# A helical minibinder against a Bacteroidota DNA repair protein

A cysteine on a helix, surrounded by hydrophobic side chains and flanked by lysines, marks the centre of the site on this target, a DNA repair protein from Bacteroidota.

Target sequence, possibly a single domain: METLQIQNDLLNISEIKISYQPKFKASERPQISCSKQGYEIMKAYWNVDTIAFQEEFKILLLNRNNRLLGVYHVGTGGMSGVVVDAKLVFCAALKAAASSIMLFHNHPSGNLKPSTADIQITNRLVQIGKFMDMPILDHIIITPDDGYYSFADEGLI

Starting minibinder, 67 residues: DDLAQEKRKLRRAIRVFGGEDDAEFFEELVREVMADFAAEHDIDPDDAEETAEEVLDELREFLARND

Here is the predicted structure of the unmutated complex.
């Protein structure tokens, strides 16, 4: 059994802000049934001014019907050191009453291939998600260009 | 039924987030989540508060065993 690691950062629940971007009418919350639909929503949401300049990690929070509840920006950072705090991911999901989660991050360079660190954090979040009954449905890498890498499509999830 | 499912998720979260360093944060999370959940699902606020206290009692028991 893998040891769960939680960053020793001071957390305040009021600092966890879930946004509903991209903006949709409440009566027409997007339903996400495949990796491409998740990609299209998050790519439209992603700030075009940052996608080529810095690595960001974001999640989509979904209800039982796989409809979008919100988007949460988990963190910003480079490839060295810890990029994702699992505590923030699952606290945001609990706060939104989510049933499942999709993970996203960008590679400013345009390289779609996941790093070893990307694979390791994904595996850890998948294991926590199974335990929490809040499964990680996919991890999608985006770039400034068209296209994406899906962990689920490639069989890594 | 929905309340029971939410309670189960929060109870499982104790084992992920229930360490001494995070206990105050997790207590706030439980109370906020249950209040928001009750409002979203038209659940009696008193029932949601009781559920939150049940989860928090389990957290306190968890912390006592790990001392």
């Amino acid at each position: 059994m893998e040891t769960l690691q939680i960053q020793n950062d001071l957390l305040n629940i009021s600092e966890i802000k879930i946004s509903y971007q991209p903006k949709f009418k409440a009566s027409e919350r997007p339903q996400i049934s495949c990796s491409k639909q998740g990609y299209e929503i998050m790519k439209a949401y992603w700030n075009v001014d940052t996608i080529a300049f810095q690595e960001e990690f974001k999640i989509l929070l979904l209800n039982r019907n796989n409809r979008l509840l919100g988007v949460y920006h988990v963190g910003t950072g480079g490839m060295s050191g810890v990029v994702v705090d699992a505590k923030l991911v699952f606290c945001a999901a609990l706060k939104a009453a989510a049933s499942s989660i999709m993970l996203f991050h960008n590679h400013p360079s345009g390289n779609l291939k996941p790093s070893t660190a990307d694979i390791q954090i994904t595996n850890r979040l998948v294991q926590i998600g199974k335990f929490m009954d809040m499964p990680i449905l996919d991890h999608i890498i985006i770039t400034p260009d068209d296209g994406y890498y899906s962990f689920a499509d490639e069989g890594l999830i | 039924d929905d309340l029971a499912q939410e309670k189960r998720k929060l109870r499982r979260a104790i084992r992920v987030f229930g360490g001494e360093d995070d206990a105050e944060f997790f207590e706030e999370l439980v109370r906020e989540v249950m209040a928001d959940f009750a409002a979203e699902h038209d659940i009696d606020p008193d029932d949601a508060e009781e559920t939150a206290e049940e989860v928090l009692d389990e957290l306190r028991e968890f912390l006592a065993r790990n001392d």

That cysteine is Cys91. The binder's first helix lies against target residues including Phe90, Leu94 and Phe131, while its second runs past the target's Ile13 and Lys95. Each variant makes one swap in the baseline, the best design so far. All structures and outcomes come from computational predictions of the complex, and none is measured.

## 1. R12L

R12L, in the first helix, lowers predicted affinity. The binder's Arg12 rests against the target's Phe131 and hydrogen-bonds to its backbone. A leucine side chain cannot make that bond, which may explain the loss, though the variant has no reliable placement to confirm it.

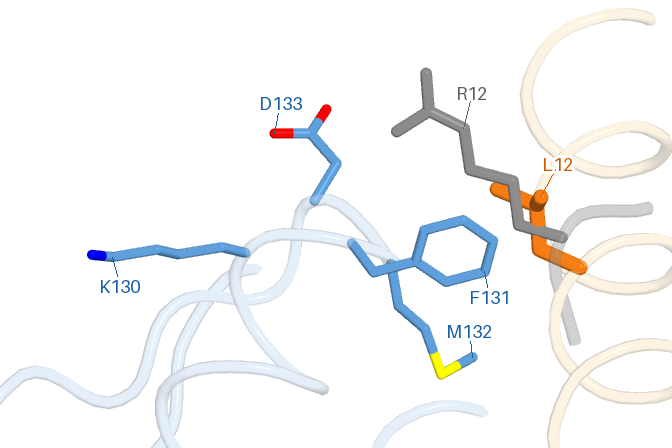
R12L, with the old side chain in gray, the new one in orange, and target Lys130, Phe131, Met132 and Asp133 in blue. Only one of the repeated predictions is pictured each time, with dashes for its possible hydrogen bonds; the text counts only contacts that most of the models share.

## 2. R8Y

With R8Y, computed binding stays about level. Neither arginine nor tyrosine keeps a steady contact with the target from this first-helix position, so the baseline retains Arg8.

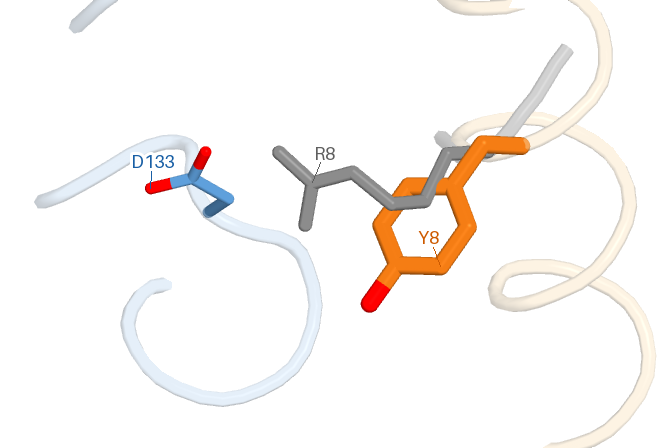
R8Y shown with the target's Asp133.

## 3. E32T

The modelled interaction gets weaker with E32T. Glu32, on the binder's second helix, forms a salt bridge with the target's Lys95. Threonine is shorter and uncharged, so losing the charge pair is a likely cause, although the variant's pose is uncertain.

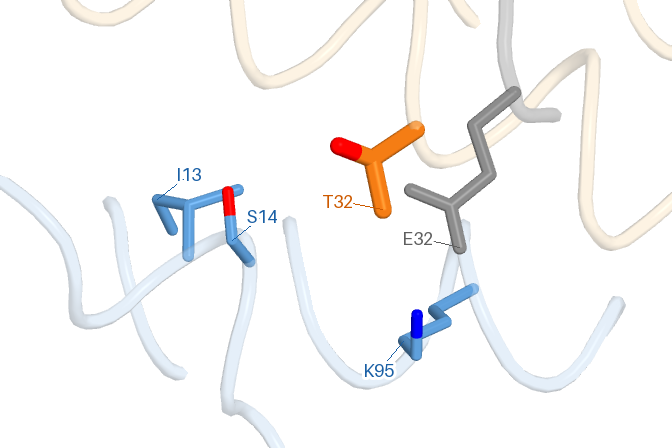
E32T with target residues Ile13, Ser14 and Lys95.

## 4. A13T

A13T brings computed binding down. Ala13, in the binder's first helix, only grazes the target's Leu94 and Met132. The variant cannot be placed with confidence, but threonine's hydroxyl may suit these nonpolar neighbours poorly, and its branching near the backbone is generally unfavorable in helices.

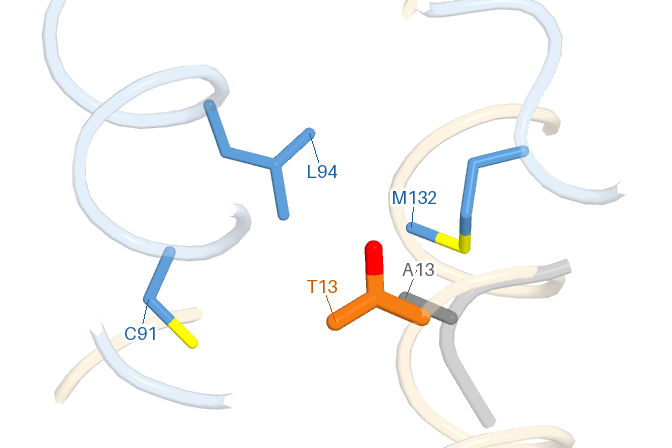
A13T alongside the target's Cys91, Leu94 and Met132.

## 5. E32F

Predicted affinity is far lower with E32F. Phenylalanine cannot replace the salt bridge to the target's Lys95, and it puts a bulky ring where a flexible acid sits. That combination may be why it costs more than threonine, but there is no dependable pose to inspect.

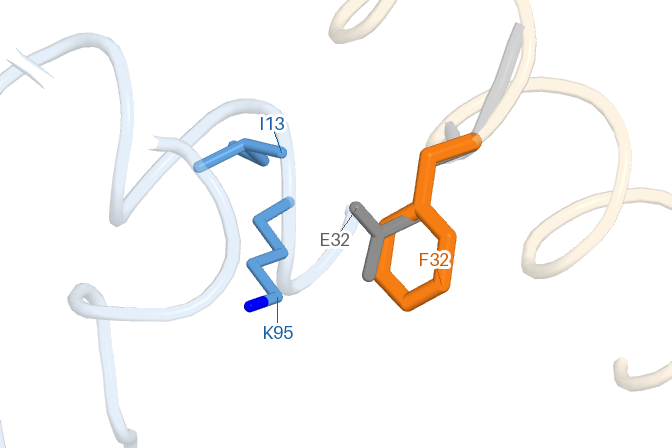
E32F laid onto the baseline's pose, with target Ile13 and Lys95.

## 6. K9R

K9R makes the modelled interaction stronger. Like lysine, arginine at this first-helix position hydrogen-bonds to the backbone of the target's Ala98 and lies against Met134, but it also reaches Leu94. Its broader tip may fill the space better. Meanwhile the binder's Phe17 trades contact with target Cys91 for Ala86 and Ile128. Arg9 joins the baseline.

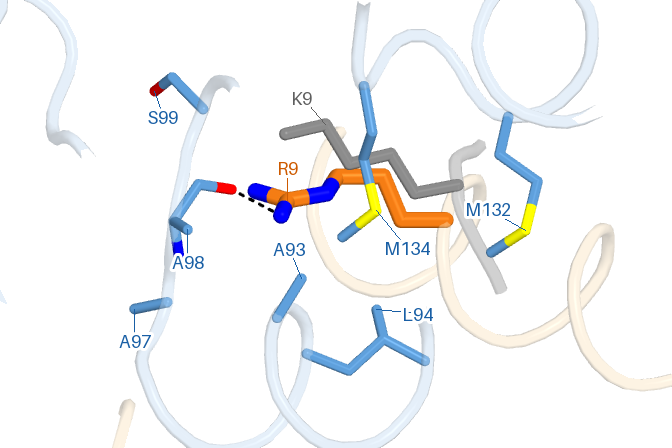
K9R among target residues including Leu94, Ala98 and Met134.

## 7. F26K

Computed binding drops sharply with F26K. From the second helix, the binder's Phe26 presses against the target's Lys87 and Cys91. Lysine removes the ring and brings a positive charge near that of Lys87. Either could do harm, and the variant's placement is too uncertain to separate them.

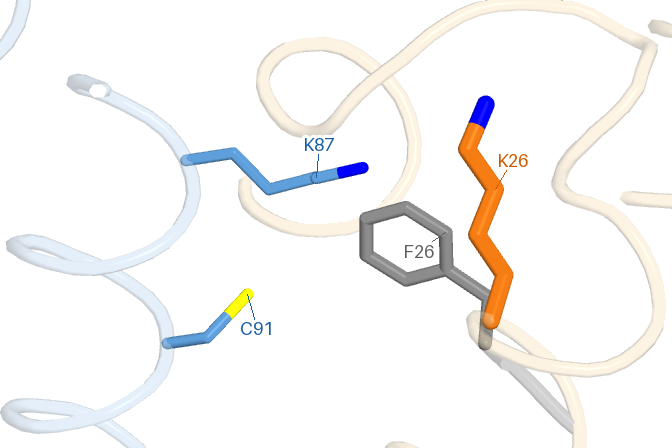
F26K superimposed on the baseline's pose, with target Lys87 and Cys91.

## 8. R15Q

R15Q raises predicted affinity. The binder's Arg15, on the first helix, touches the target's Phe131 in the starting design but has no steady partner in the current baseline. Glutamine settles against that ring, perhaps because a shorter, neutral side chain is easier to hold there. The swap is carried forward.

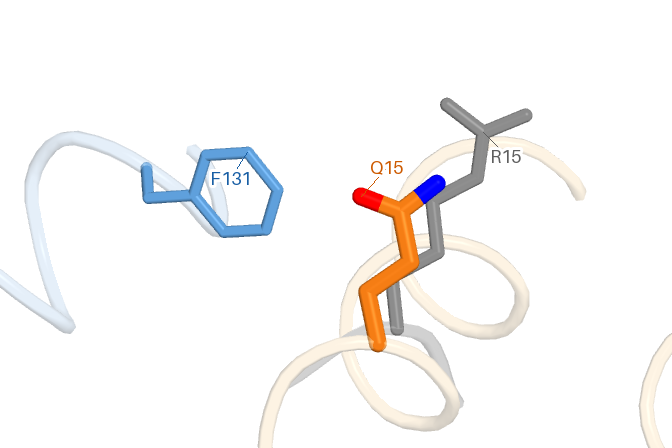
R15Q and the target's Phe131.

## 9. E32S

E32S weakens the modelled interaction. The binder's Glu32 contacts the target's Ile13 and pairs with Lys95, whereas serine offers only a hydrogen bond to that lysine. New salt bridges, from binder Arg8 to target Asp133 and binder Asp36 to target Lys95, apparently do not compensate. Glutamate's reach and charge seem to matter here.

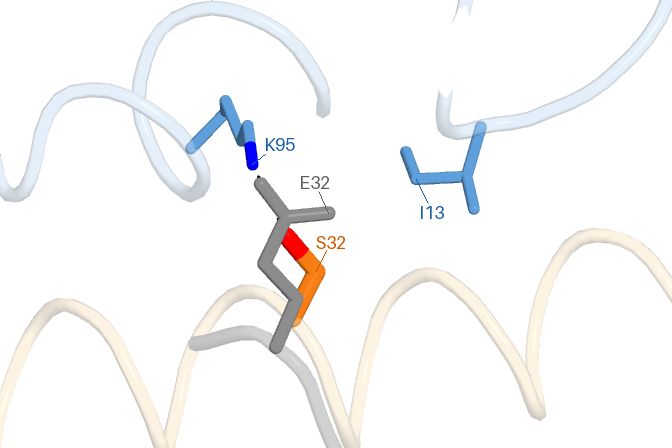
E32S with Ile13 and Lys95 of the target.

## 10. A13E

With A13E, predicted affinity is much lower. Alanine's light contact with the target's Leu94 and Met132 places this position in nonpolar surroundings, where burying a charge would be costly. This remains an inference, since the variant finds no trustworthy pose.

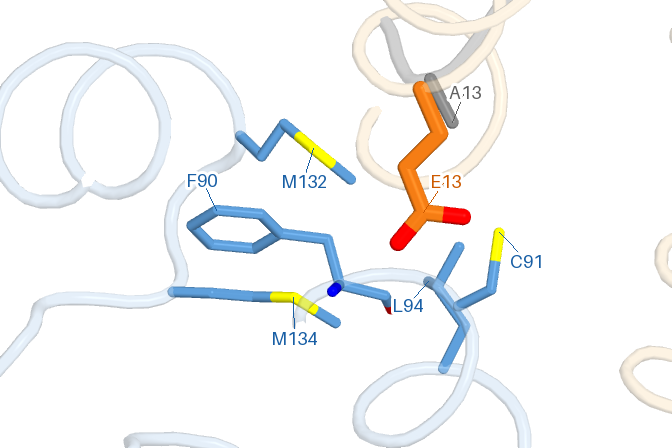
A13E laid onto the baseline's pose, with target Phe90, Cys91, Leu94, Met132 and Met134.

## 11. D2E

D2E leaves computed binding essentially unchanged. Near the binder's N-terminus, Asp2 forms a salt bridge with the target's Arg64, which glutamate does not maintain. Elsewhere, binder Arg9 regains a contact with target Leu94 that comes and goes between models. The bridge appears dispensable, but Asp2 stays.

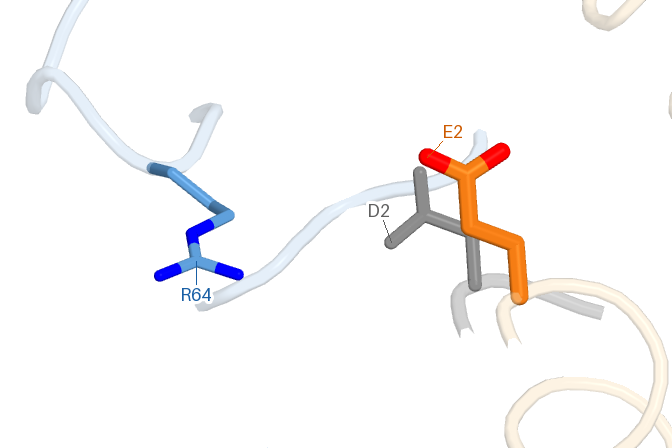
D2E shown with target Arg64.

## 12. F17D

The modelled interaction becomes far weaker with F17D. Phe17, at the end of the binder's first helix, nestles among the target's Ala86, Lys87, Phe90 and Ile128. Small, charged aspartate probably cannot cover this largely nonpolar patch, though its own contacts cannot be read reliably.

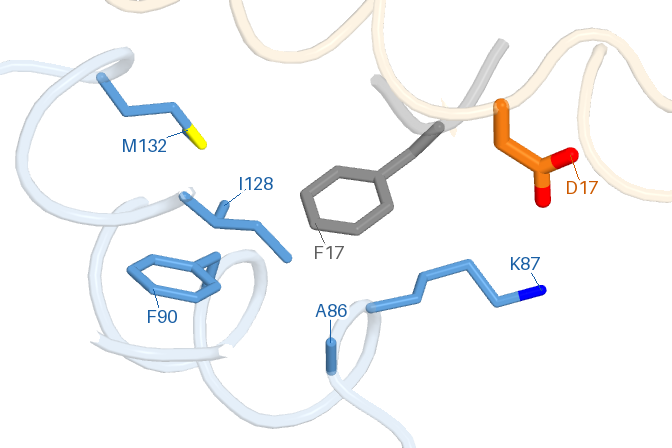
F17D overlaid on the baseline's pose, with target Ala86, Lys87, Phe90, Ile128 and Met132.

## 13. F17Y

Computed binding goes down with F17Y. Tyrosine still leans on the target's Lys87 and hydrogen-bonds to the backbone of Lys87 and Cys91, but gives up Ala86, Phe90 and Ile128. Binder Arg12 also loses contact with target Met132. Accommodating the hydroxyl seems to draw the ring away from more valuable packing.

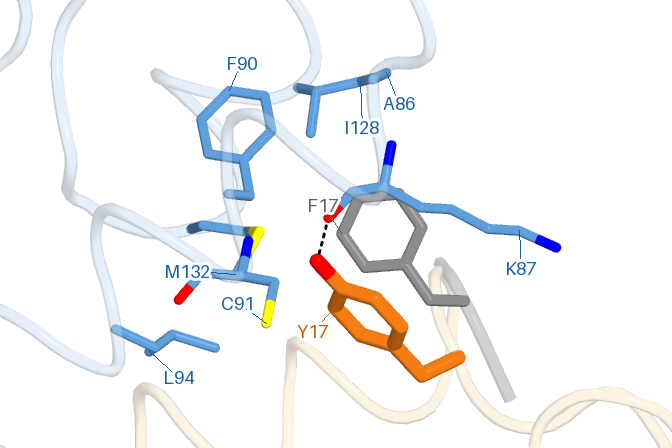
F17Y with target residues including Ala86, Lys87, Phe90, Cys91 and Ile128.

## 14. D22S

D22S gives lower predicted affinity. Asp22, in the loop between the binder's first and second helices, lies against the target's Lys87 and forms a salt bridge with it. Serine hardly reaches the lysine, which suggests that a negative charge is useful nearby.

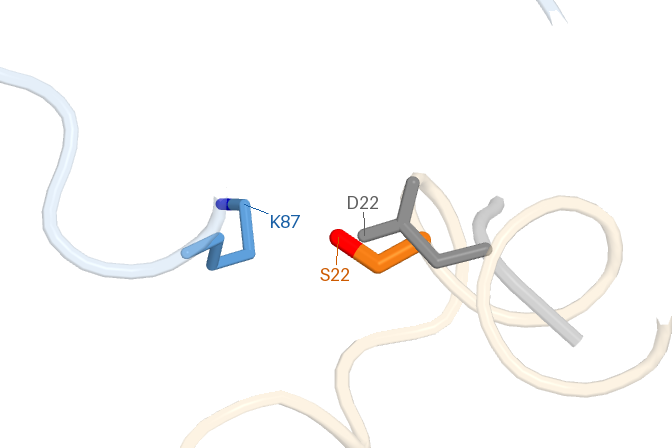
D22S and Lys87 of the target.

## 15. A13F

Computed binding goes up with A13F. Where alanine merely brushes the target, phenylalanine packs against its Phe90, Cys91, Leu94 and Met132. The trouble with threonine and glutamate is thus probably their chemistry more than a lack of room.

Elsewhere, binder Arg9 gains a hydrogen bond to the backbone of target Asp133. The salt bridge with target Lys87 passes from the binder's Asp22 to Asp21, and binder Glu20 comes close to the like-charged target Asp85. Phe13 enters the baseline.

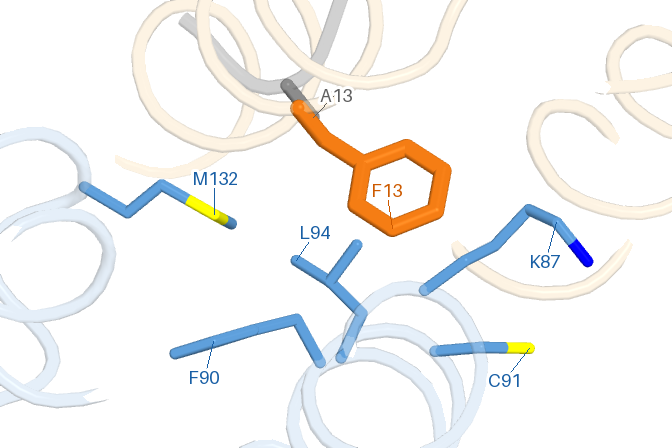
A13F amid the target's Lys87, Phe90, Cys91, Leu94 and Met132.

## 16. F17L

F17L lowers predicted affinity. Leucine touches the same target residues as phenylalanine, namely Ala86, Lys87, Phe90 and Ile128, so its partners alone do not explain the result. The smaller side chain may fit less snugly or shift its neighbours: binder Gln15 leaves target Phe131, and binder Asp21 loses its bridge to target Lys87, although the like-charge approach to target Asp85 also disappears.

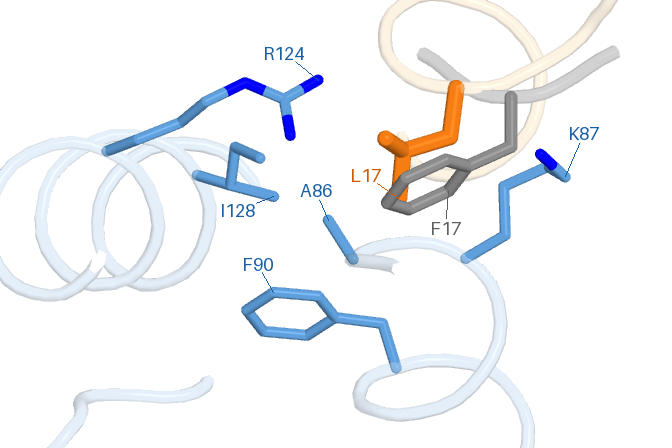
F17L with target Ala86, Lys87, Phe90, Arg124 and Ile128.

## 17. L29E

With L29E, the modelled interaction is weaker. Leu29, on the binder's second helix, sits against the target's Ile13, Cys91 and Lys95. Glutamate keeps Cys91 and makes a salt bridge to Lys95, but loses Ile13. The new charge pair appears to be worth less than leucine's hydrophobic fit.

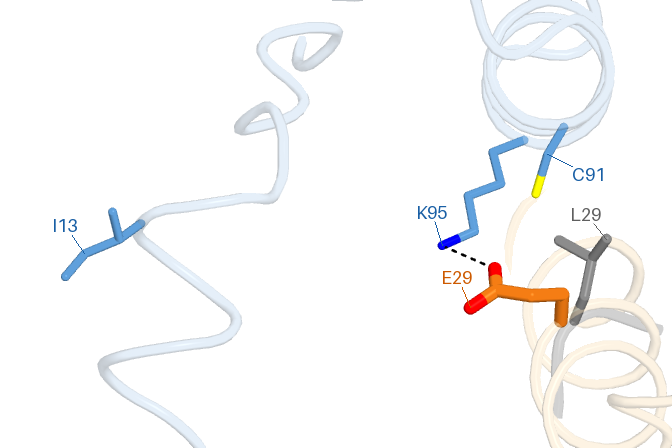
L29E beside the target's Ile13, Cys91 and Lys95.

## 18. L29Y

L29Y takes computed binding down. Tyrosine contacts the target's Cys91 and Leu94 and hydrogen-bonds to the Cys91 backbone, yet abandons leucine's packing against Ile13 and Lys95. Binder Asp36 gains a salt bridge to target Lys95. As with glutamate, leaving the target's Ile13 is a plausible cause of the loss.

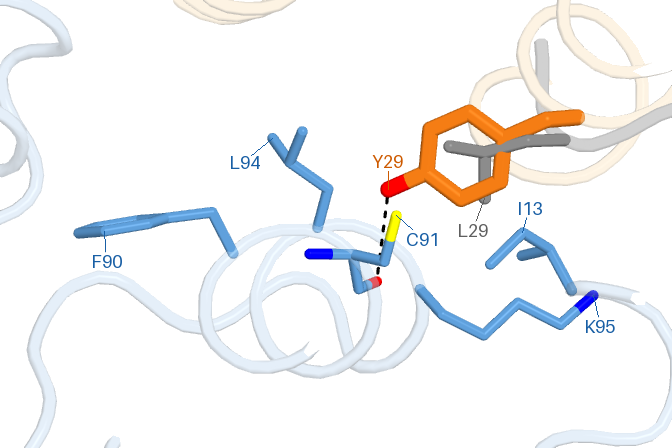
L29Y with target Ile13, Phe90, Cys91, Leu94 and Lys95.

## 19. H41M

Predicted affinity is about the same with H41M. His41, far along the binder's second helix, has no lasting target contact, and methionine only skims the target's Arg64. The position seems peripheral, and the swap is not kept.

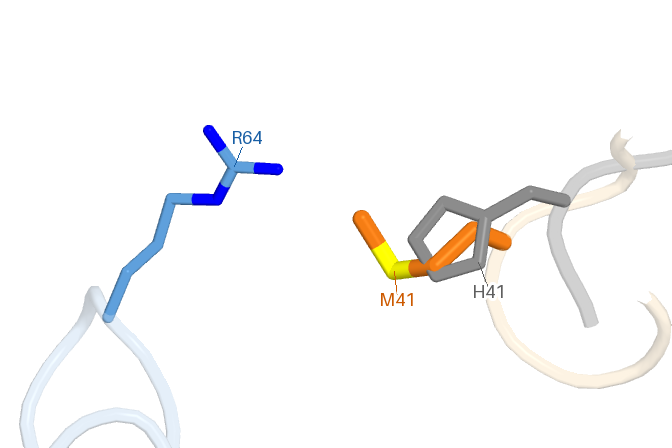
H41M shown with the target's Arg64.

## The final design and what the target wants

The best design carries K9R, R15Q and A13F. Its predicted affinity is far higher than that of the starting design, and its interface is modelled with confidence.

Final sequence: DDLAQEKRRLRRFIQVFGGEDDAEFFEELVREVMADFAAEHDIDPDDAEETAEEVLDELREFLARND

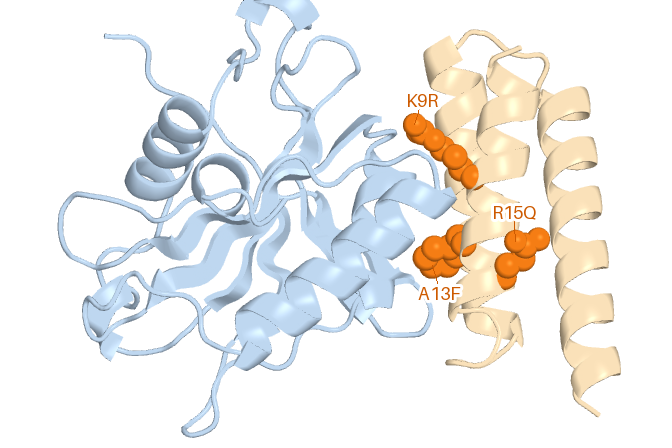
The whole final complex, with the target in pale blue, the binder in pale orange, and the side chains changed by K9R, A13F and R15Q as orange spheres.

The predictions favor a hydrophobic centre over the target's Phe90, Cys91 and Leu94. They prefer phenylalanine at binder positions 13, 17 and 26, and leucine at 29, where it also reaches the target's Ile13. The binder's Leu10, Val16, Phe25 and Val33 extend this surface, though no swap tests them.

Around that centre, they favor arginine at binder positions 9 and 12, combining packing with hydrogen bonds to the target's backbone, and glutamine at 15 against the target's Phe131. Acidic partners suit the target's lysines: binder Glu32 for Lys95, and a loop aspartate for Lys87. The swaps tried at binder positions 2, 8 and 41 make little difference.

The predictions argue against placing charged or hydroxyl-bearing side chains in the hydrophobic centre, shrinking the binder's Phe17, or removing the acids that face those lysines. At binder positions 17 and 29, a new hydrogen bond or salt bridge does not appear to repay the loss of nonpolar packing.